Reading an antibody interface on Helicobacter bilis DNA primase, one edit at a time

The target is DNA primase from Helicobacter bilis, possibly a single domain of it: MPTPLTKPLVCYHEKQTNTQGETMIAKERIQEVKDKDLVNVCERLGIELQKNGRNYVAICPFHIENKASFTINTQKNLWYCFGCGEGGDTIKLYMKMKNVNFVKAIDELSILA
The starting binder is an antibody Fv, numbered sequentially along each chain: VH: EVQLVESGGGLVQPGGSLRLSCAASGFSIYDTLIHWVRQAPGKGLEWVASILAMLDITSYADSVKGRFTISADTSKNTAYLQMNSLRAEDTAVYYCARSGRLRDKKTGVPVSYIDYWGQGTLVTVSS VL: DIQMTQSPSSLSASVGDRVTITCRASQSIGDDLAWYQQKPGKAPKLLIYSADNLESGVPSRFSGSRSGTDFTLTISSLQPEDFATYYCQQSYSSRYTFGQGTKVEIK

The two are predicted to dock like this:
């Protein structure tokens, strides 16, 4: 008789799919991508940043304006535009800049230097 | 439904302190710009302070800088205004307000404007 | 700070009148201007954003326009519920400023 199955000690999976066909991504992988430096990602995406104290500012890439209202808090690694009220983390920025969904943004950010 | 409910107003002596609260519902204050705007009796509107909890960014009018502190507790979805070294000229109705996301009707471009105000709470600074 | 000079400070008008209120910015602010209505004992209410966009639920008799740094709120045919105080507000700077207000009174 085979011995009872012992569940492996596995903390997390990198990719899963739910019954609706949506890809479920490991929580740890999501966090690793979120922690990619937003200043560096913005520069790679062609956003011209200016240092403003501890923060960075730019003309927002998501709406037409003639002032720098796009702001990055480097310590929290988050962005917000005071002109349009949009904001988020590195993943949301990438999704908006590339017009891609959450899963594709994580995949592309994972290979971005 | 969006609601902003101010509380904590009252009578206070010059040099005293008071803490106002703004309880928000129907949206998260985490990623919403929250403002305090005051109106002295028979006078116009004066912006006092703003907070964006998401970026931990605050701003203050020169008339209150160094005396007032705006803060947020996102777990309670509540913003606060700590008012110290109060003066007679701080007597006003204090409104809590938020900047909402609206759209330019011709272009579809998102824009941000104060679109909701609370009912206000009266602060009276008098001997 | 950006100063918003509003005129007139008050006006008297009759129901049906065309009312015009102006607001001048001390510098270029593009279209970053809102108009608010405030009735006695009540909080302000957003009427117009981005200089000329009517907020949802605001009657079409209200309109806004810009010429350079001059902004205009127009009420084409004043109604009894329009007697209030009106404020412009610039949102160009994070240090927001309001005009002084215009009180529209019954003649």
């Amino acid at each position: 008789m085979p011995t009872p199955l012992t569940k492996p000690l596995v903390c997390y999976h990198e990719k899963q799919t739910n019954t609706q066909g949506e890809t479920m991504i490991a929580k740890e992988r999501i966090q690793e991508v979120k922690d990619k430096d937003l200043v560096n990602v913005c520069e790679r995406l062609g956003i011209e940043l200016q240092k403003n104290g501890r923060n960075y500012v730019a003309i927002c890439p998501f709406h037409i304006e003639n002032k720098a209202s796009f702001t990055i808090n480097t310590q929290k690694n988050l962005w917000y535009c005071f002109g349009c009220g949009e904001g988020g983390d590195t993943i949301k920025l990438y999704m908006k800049m590339k017009n891609v969904n959450f899963v594709k943004a994580i995949d592309e950010l994972s290979i971005l230097a | 439904e969006v609601q902003l409910v101010e509380s904590g107003g009252g009578l206070v002596q010059p040099g005293g302190s008071l803490r106002l609260s703004c309880a928000a519902s129907g949206f998260s204050i985490y990623d919403t710009l929250i403002h305090w705007v005051r109106q002295a009796p028979g006078k116009g509107l004066e912006w006092v302070a703003s907070i964006l909890a998401m970026l931990d960014i605050t701003s203050y009018a020169d008339s209150v800088k160094g005396r007032f502190t705006i803060s947020a507790d996102t777990s309670k979805n509540t913003a606060y205004l700590q008012m110290n070294s109060l003066r007679a000229e701080d007597t006003a109705v204090y409104y809590c307000a938020r900047s909402g996301r609206l759209r330019d009707k011709k272009t579809g471009v998102p824009v941000s404007y104060i679109d909701y105000w609370g009912q206000g709470t009266l602060v009276t600074v008098s001997s | 700070d950006i100063q918003m000079t509003q005129s007139p400070s008050s006006l008297s008008a009759s129901v049906g009148d065309r009312v015009t209120i102006t607001c001048r910015a001390s510098q270029s602010i593009g279209d970053d201007l809102a108009w608010y209505q405030q009735k006695p004992g009540k909080a302000p209410k957003l009427l117009i954003y981005s200089a000329d966009n009517l907020e949802s639920g605001v009657p079409s008799r209200f309109s806004g326009s810009r010429s350079g740094t001059d902004f205009t709120l127009t009420i084409s045919s004043l109604q009894p519920e329009d007697f209030a105080t009106y404020y412009c507000q610039q949102s160009y700077s994070s240090r927001y400023t309001f005009g002084q207000g215009t009180k529209v009174e019954i003649k």
Every structure and every effect below is computed by a prediction model, and none has been confirmed by experiment.

Step 1. The starting design is the first best design so far. What happens with heavy-chain D56→E / light-chain Y92→H, one edit in CDR-H2 and the other in CDR-L3?

Prediction: the effect is negative, and the starting design stays. Heavy-chain D56 has only slight contact with target K76, while E56 reaches it and forms a salt bridge. Light-chain H92 keeps Y92's contact with target K67 and adds a backbone hydrogen bond. Elsewhere, heavy-chain A53 and M54 lose backbone hydrogen bonds to K76, and light-chain D32 loses its salt bridge with K67. Those losses may outweigh the gains, but the two edits cannot be separated.

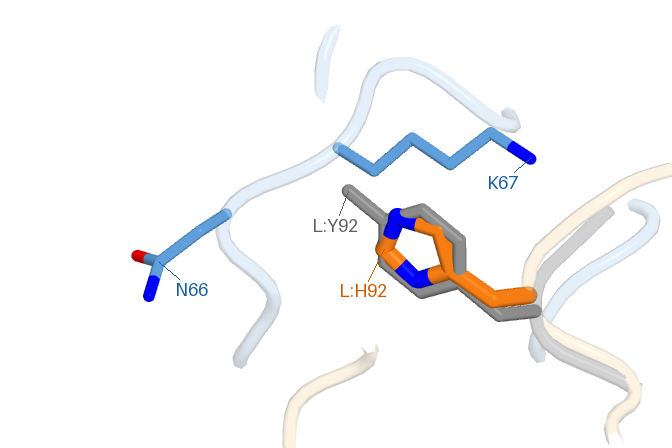
Close-up of light-chain Y92→H with target N66 and K67; the old side chain is gray, the new one orange and the target's residues blue. Here and below, any dashes link polar atoms that lie close in one sampled model; a bond that most other predictions lack is treated as absent in the text.

Step 2. Heavy-chain M54 sits in CDR-H2, against target L78, G87 and G88. How does M54→I fare?

Prediction: this edit is predicted to diminish binding, so M54 stays. I54 keeps the backbone hydrogen bond to target K76 and the contact with L78; it leaves the two glycines and meets Y80 instead. Both side chains are nonpolar, and the contacts do not clearly explain the drop.

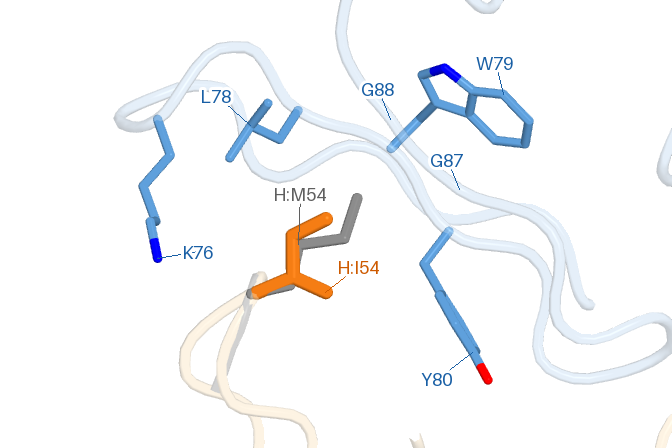
Close-up of heavy-chain M54→I with target K76, L78, W79, Y80, G87 and G88.

Step 3. Now try heavy-chain M54→L / V109→Y, the second edit lying in CDR-H3 beside target H63. Is the pair a help or a hindrance?

Prediction: a gain in affinity, and both edits are carried forward. L54 touches target V10, L78 and Y80 and keeps the backbone hydrogen bond to K76. Y109 still meets H63 and now reaches I64 as well. A plausible inference is that the larger, aromatic tyrosine covers more of the target than valine did, though the pair does not show how much each edit contributes.

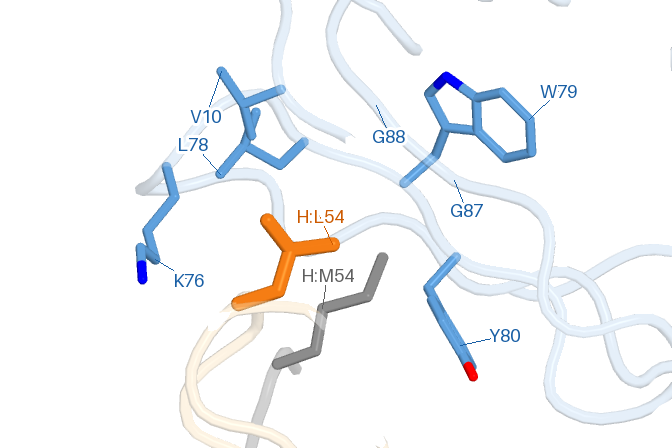
Close-up of heavy-chain M54→L with target V10, K76, L78, W79, Y80, G87 and G88.

Step 4. What if heavy-chain L52→V / S112→Y are made together, in CDR-H2 and CDR-H3?

Prediction: a large loss, and neither edit is kept. In the best design so far, L52 lies against target Y80 and F82, while S112 touches C84 and shares a backbone-to-backbone hydrogen bond with G83. The model cannot place the variant reliably, so its contacts explain nothing, and the loss cannot be assigned to either edit.

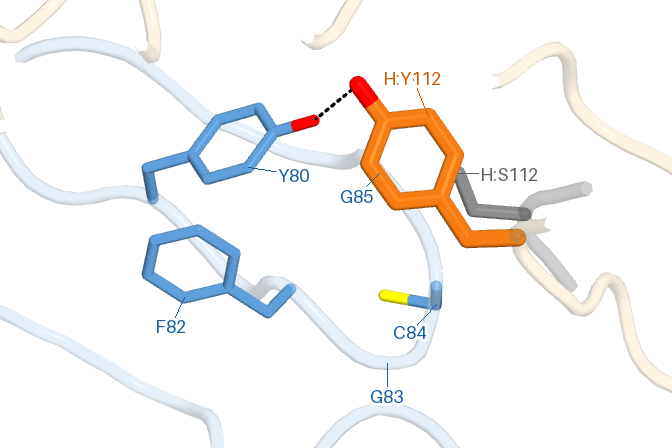
Close-up of heavy-chain S112→Y with target Y80, F82, G83, C84 and G85.

Step 5. Heavy-chain Y30 and D31 are neighbors in CDR-H1. What does Y30→E / D31→I do?

Prediction: predicted affinity decreases, and the best design so far is unchanged. Y30 had rested against target V10, and D31's side chain had hydrogen-bonded to the backbone of L9. In the variant the binder sits differently: E30 only grazes M97, and I31 lies against G46, I47 and P61. Isoleucine's nonpolar side chain cannot replace the lost hydrogen bond, which may contribute, but the shifted pose and the paired edits blur the cause.

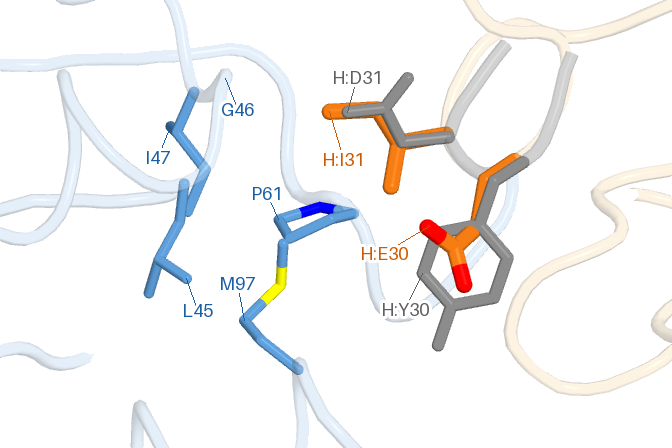
Close-up of heavy-chain D31→I and Y30→E with target L45, G46, I47, P61 and M97, the old binder laid onto the new pose.

Step 6. Heavy-chain R101, in CDR-H3, contacts target L9 and G85, and its side chain hydrogen-bonds to G85's backbone. Could a tyrosine serve there, as R101→Y?

Prediction: binding is predicted to fall sharply, so R101 remains. The variant has no dependable placement, so no new contacts can be read. Tyrosine does lack arginine's positive charge, and this single edit suggests that arginine matters here.

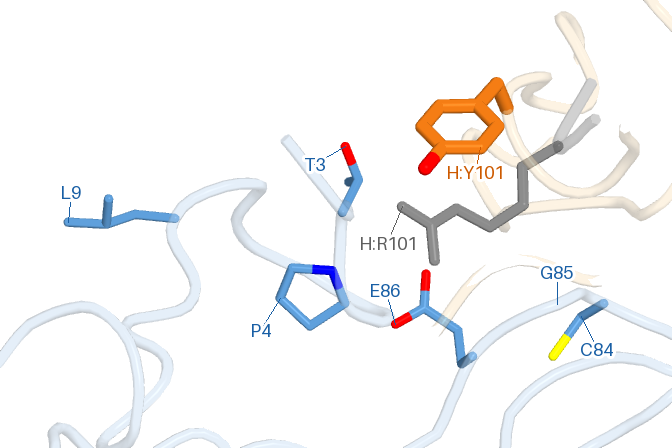
Close-up of heavy-chain R101→Y with target T3, P4, L9, C84, G85 and E86.

Step 7. In the best design so far, heavy-chain D56 of CDR-H2 lies against target K76 and forms a salt bridge with it. What follows from D56→N, a change of similar size but without the charge?

Prediction: the effect is strongly negative, and D56 is retained. N56 makes only marginal contact with K76. The likely reason is charge: neutral asparagine cannot form a salt bridge with the positive lysine.

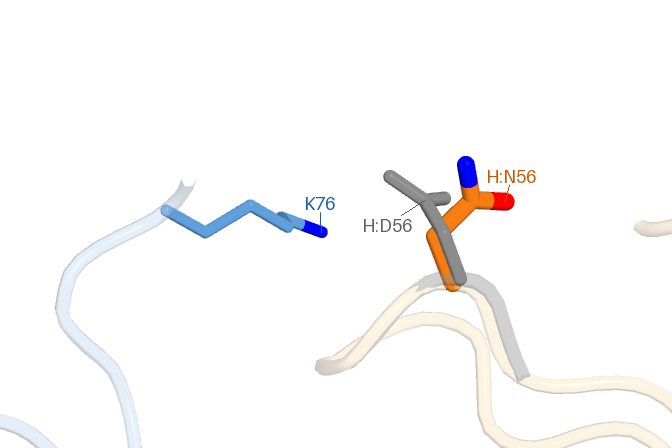
Close-up of heavy-chain D56→N with target K76.

Step 8. Consider heavy-chain Y30→Q / light-chain Y92→L, which replaces one tyrosine in CDR-H1 and another in CDR-L3. Does the interface tolerate it?

Prediction: a large predicted loss, with both tyrosines kept. Before the edits, Y30 touches target V10 and Y92 touches K67. The variant's position is too uncertain to say what replaces those contacts, and the pair alone does not show which edit does the harm.

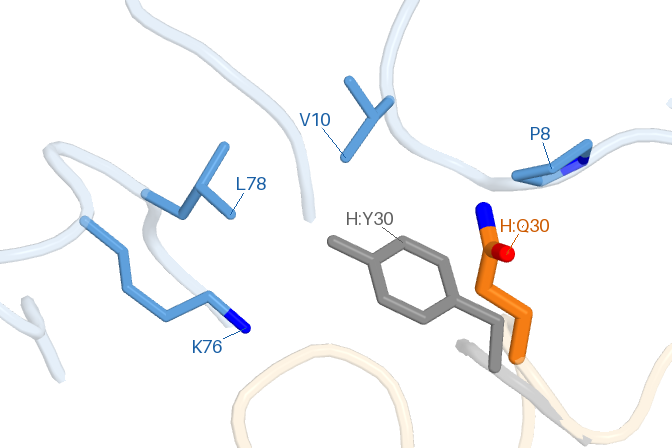
Close-up of heavy-chain Y30→Q with target P8, V10, K76 and L78, the variant laid onto the earlier design's pose.

Step 9. Two CDR-H3 positions change next, as heavy-chain R101→P / Y109→F. What is the result?

Prediction: predicted affinity decreases greatly, and neither edit is adopted. F109 keeps Y109's contacts with target H63 and I64, but P101 has no lasting contact where R101 had met L9 and G85. The light-chain D32 salt bridge with K67 also disappears. Proline's uncharged side chain cannot make arginine's hydrogen bond, a probable part of the loss, though the share due to F109 is not isolated.

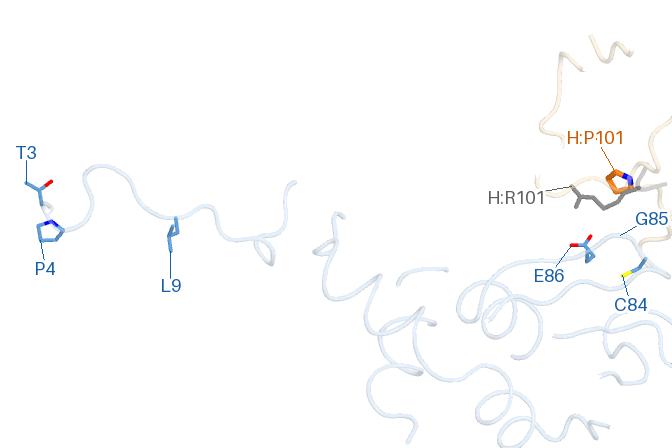
Close-up of heavy-chain R101→P with target T3, P4, L9, C84, G85 and E86.

Step 10. Heavy-chain I57, in CDR-H2, rests against target F82. What does I57→S do?

Prediction: this edit is predicted to weaken binding severely, so I57 stays. The variant's pose is not trustworthy enough to give contacts. Still, serine is smaller and more polar than isoleucine, so it is probably a poorer partner for the aromatic ring of F82.

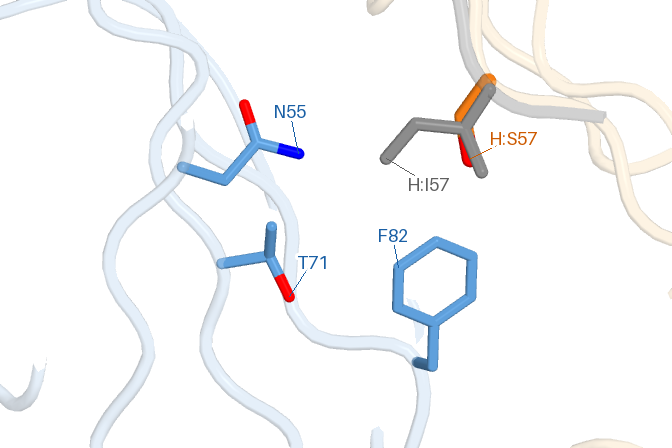
Close-up of heavy-chain I57→S with target N55, T71 and F82, the variant laid onto the earlier design's pose.

Step 11. How does light-chain Y92→L behave on its own?

Prediction: negative, though less so than when it was joined to Y30→Q, and Y92 is kept. L92 still touches target K67 and adds a backbone hydrogen bond to it, while heavy-chain R101 gains a salt bridge with E86. These contacts look no poorer than before, so they do not explain the loss.

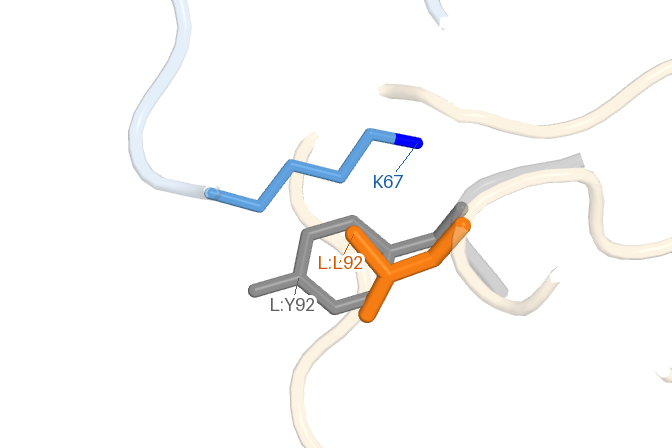
Close-up of light-chain Y92→L with target K67.

Step 12. Heavy-chain P110, in CDR-H3, lies beside target C84 and E86. What happens with P110→T?

Prediction: the edit is predicted to boost binding, and T110 joins the best design so far. T110 keeps the contact with C84 but gives up the one with E86. The listed contacts therefore shrink while the prediction improves, and they do not account for the gain.

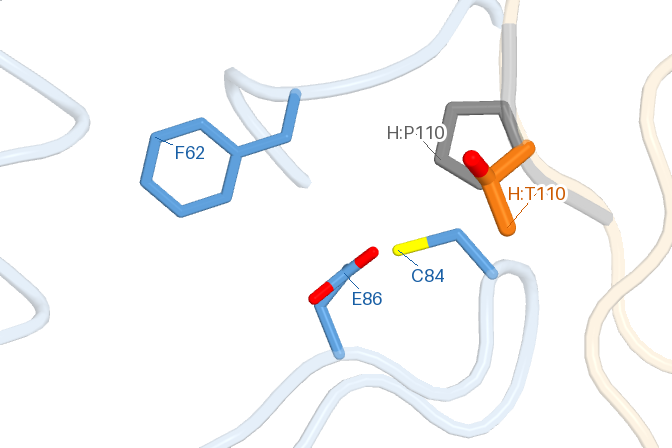
Close-up of heavy-chain P110→T with target F62, C84 and E86.

Step 13. Two CDR-H2 leucines become isoleucines, as heavy-chain L52→I / L55→I. Better or worse?

Prediction: the effect is positive, and both isoleucines are carried forward. I52 keeps L52's contacts with target Y80 and F82. I55 keeps those with T71, N73, L78, W79 and Y80, along with the backbone hydrogen bond to N73, and adds F82. Elsewhere, L54 now meets G87, and R101 contacts E86 and forms a salt bridge with it. The nonpolar fit is preserved and slightly extended, which may help, but the edits are not separated.

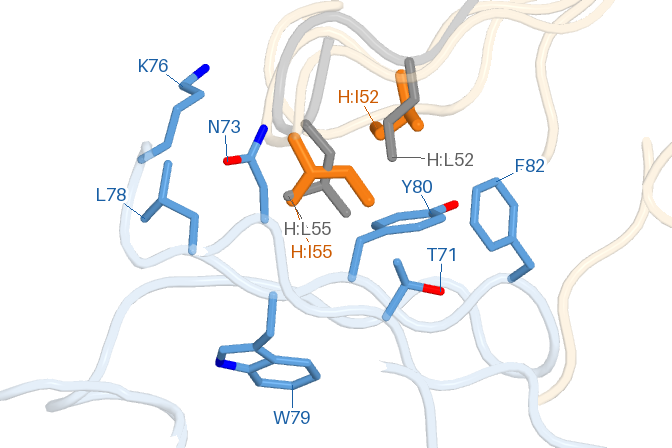
Close-up of heavy-chain L55→I and L52→I with target T71, N73, K76, L78, W79, Y80 and F82.

Step 14. With R101 now bridged to target E86 and hydrogen-bonded to G85's backbone, what does heavy-chain R101→S do?

Prediction: a predicted loss, so R101 is retained. S101 has only faint contact with C84 and G85. Serine is short and uncharged, so it cannot restore the salt bridge, a likely reason for the decline.

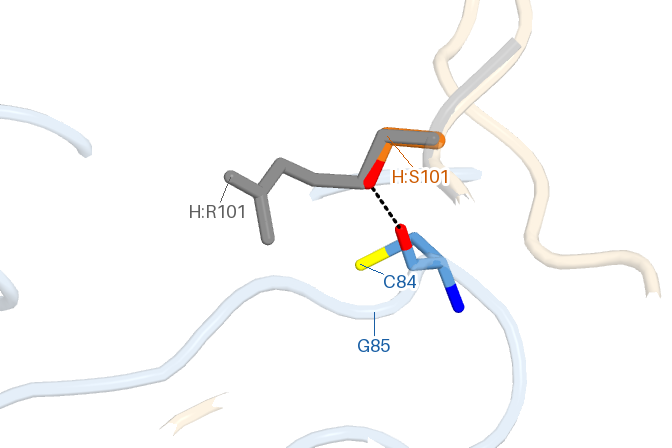
Close-up of heavy-chain R101→S with target C84 and G85, the old binder laid onto the new pose.

Step 15. What if heavy-chain T110→P puts the original proline back?

Prediction: predicted affinity decreases, and T110 stays. Both residues touch target C84, so the contacts do not reveal the cause. The result does agree with the earlier gain from threonine, now with isoleucines at 52 and 55.

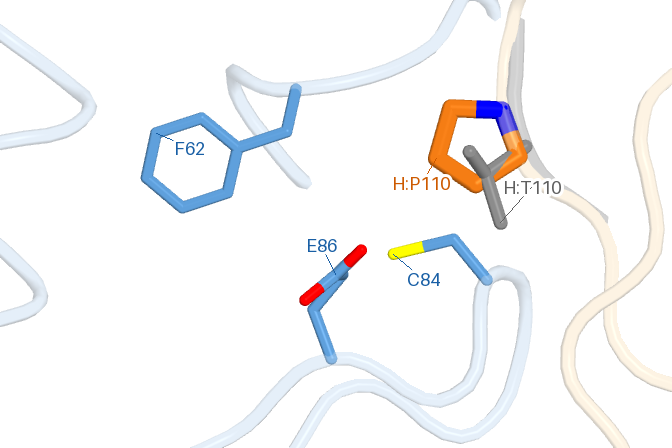
Close-up of heavy-chain T110→P with target F62, C84 and E86.

Step 16. Light-chain Y92 faces one more substitution, Y92→N. Does it matter?

Prediction: essentially neutral, so the best design so far keeps Y92. N92 retains the contact with target K67, which fits the absence of any clear change. An aromatic ring does not seem essential here.

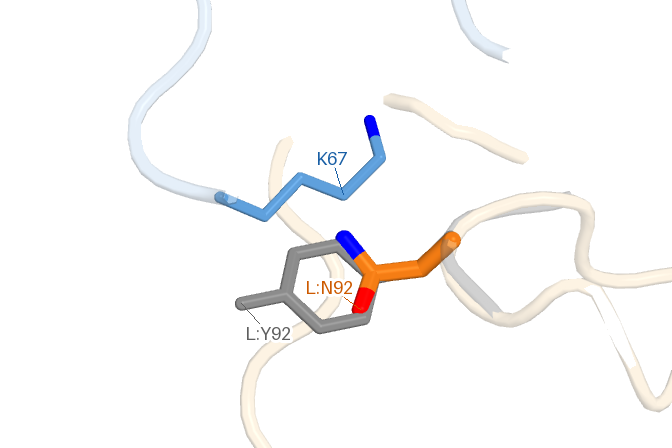
Close-up of light-chain Y92→N with target K67, the old binder laid onto the new pose.

The overall best design carries heavy-chain L52→I / M54→L / L55→I / V109→Y / P110→T, and its predicted affinity is far higher than the start's: VH: EVQLVESGGGLVQPGGSLRLSCAASGFSIYDTLIHWVRQAPGKGLEWVASIIALIDITSYADSVKGRFTISADTSKNTAYLQMNSLRAEDTAVYYCARSGRLRDKKTGYTVSYIDYWGQGTLVTVSS VL: DIQMTQSPSSLSASVGDRVTITCRASQSIGDDLAWYQQKPGKAPKLLIYSADNLESGVPSRFSGSRSGTDFTLTISSLQPEDFATYYCQQSYSSRYTFGQGTKVEIK

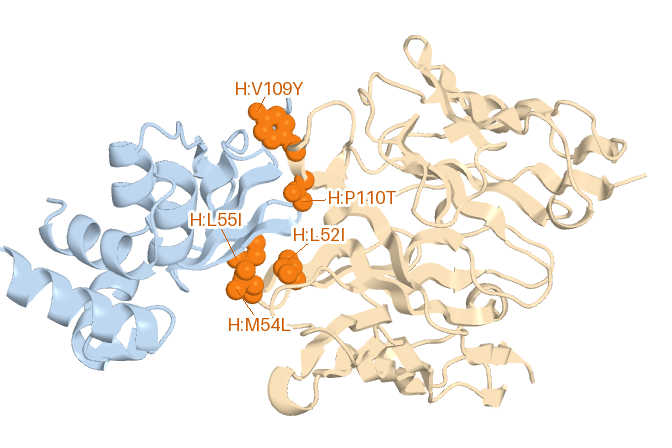
The whole final complex, with the target pale blue, the binder pale orange and the side chains that differ from the start shown as orange spheres.

What does this target want from a binder? The predictions favor a nonpolar CDR-H2 surface against target L78, Y80 and F82: isoleucine at heavy-chain 52, 55 and 57, and leucine at 54. Serine at 57 is costly, and isoleucine at 54 is disfavored. Next to this surface, position 56 should carry a negative charge facing K76. Aspartate is the safest choice, since asparagine fails and glutamate was tried only alongside another edit.

In CDR-H3, keep arginine at 101, near G85 and E86; tyrosine and serine each lower the prediction alone, and proline does so in a pair. Threonine at 110 is favored over proline in both directions tested, for reasons the contacts do not show. Tyrosine at 109 came in with a winning pair, so its own value is likely but unproven. Serine at 112 and tyrosine and aspartate at 30 and 31 are best left alone, though their replacements were only tested in pairs. In the light chain, position 92 near K67 accepts tyrosine or asparagine about equally, while leucine is disfavored. Heavy-chain L33, against F82, and light-chain D32, bridged to K67, also belong to the predicted interface, but neither was varied.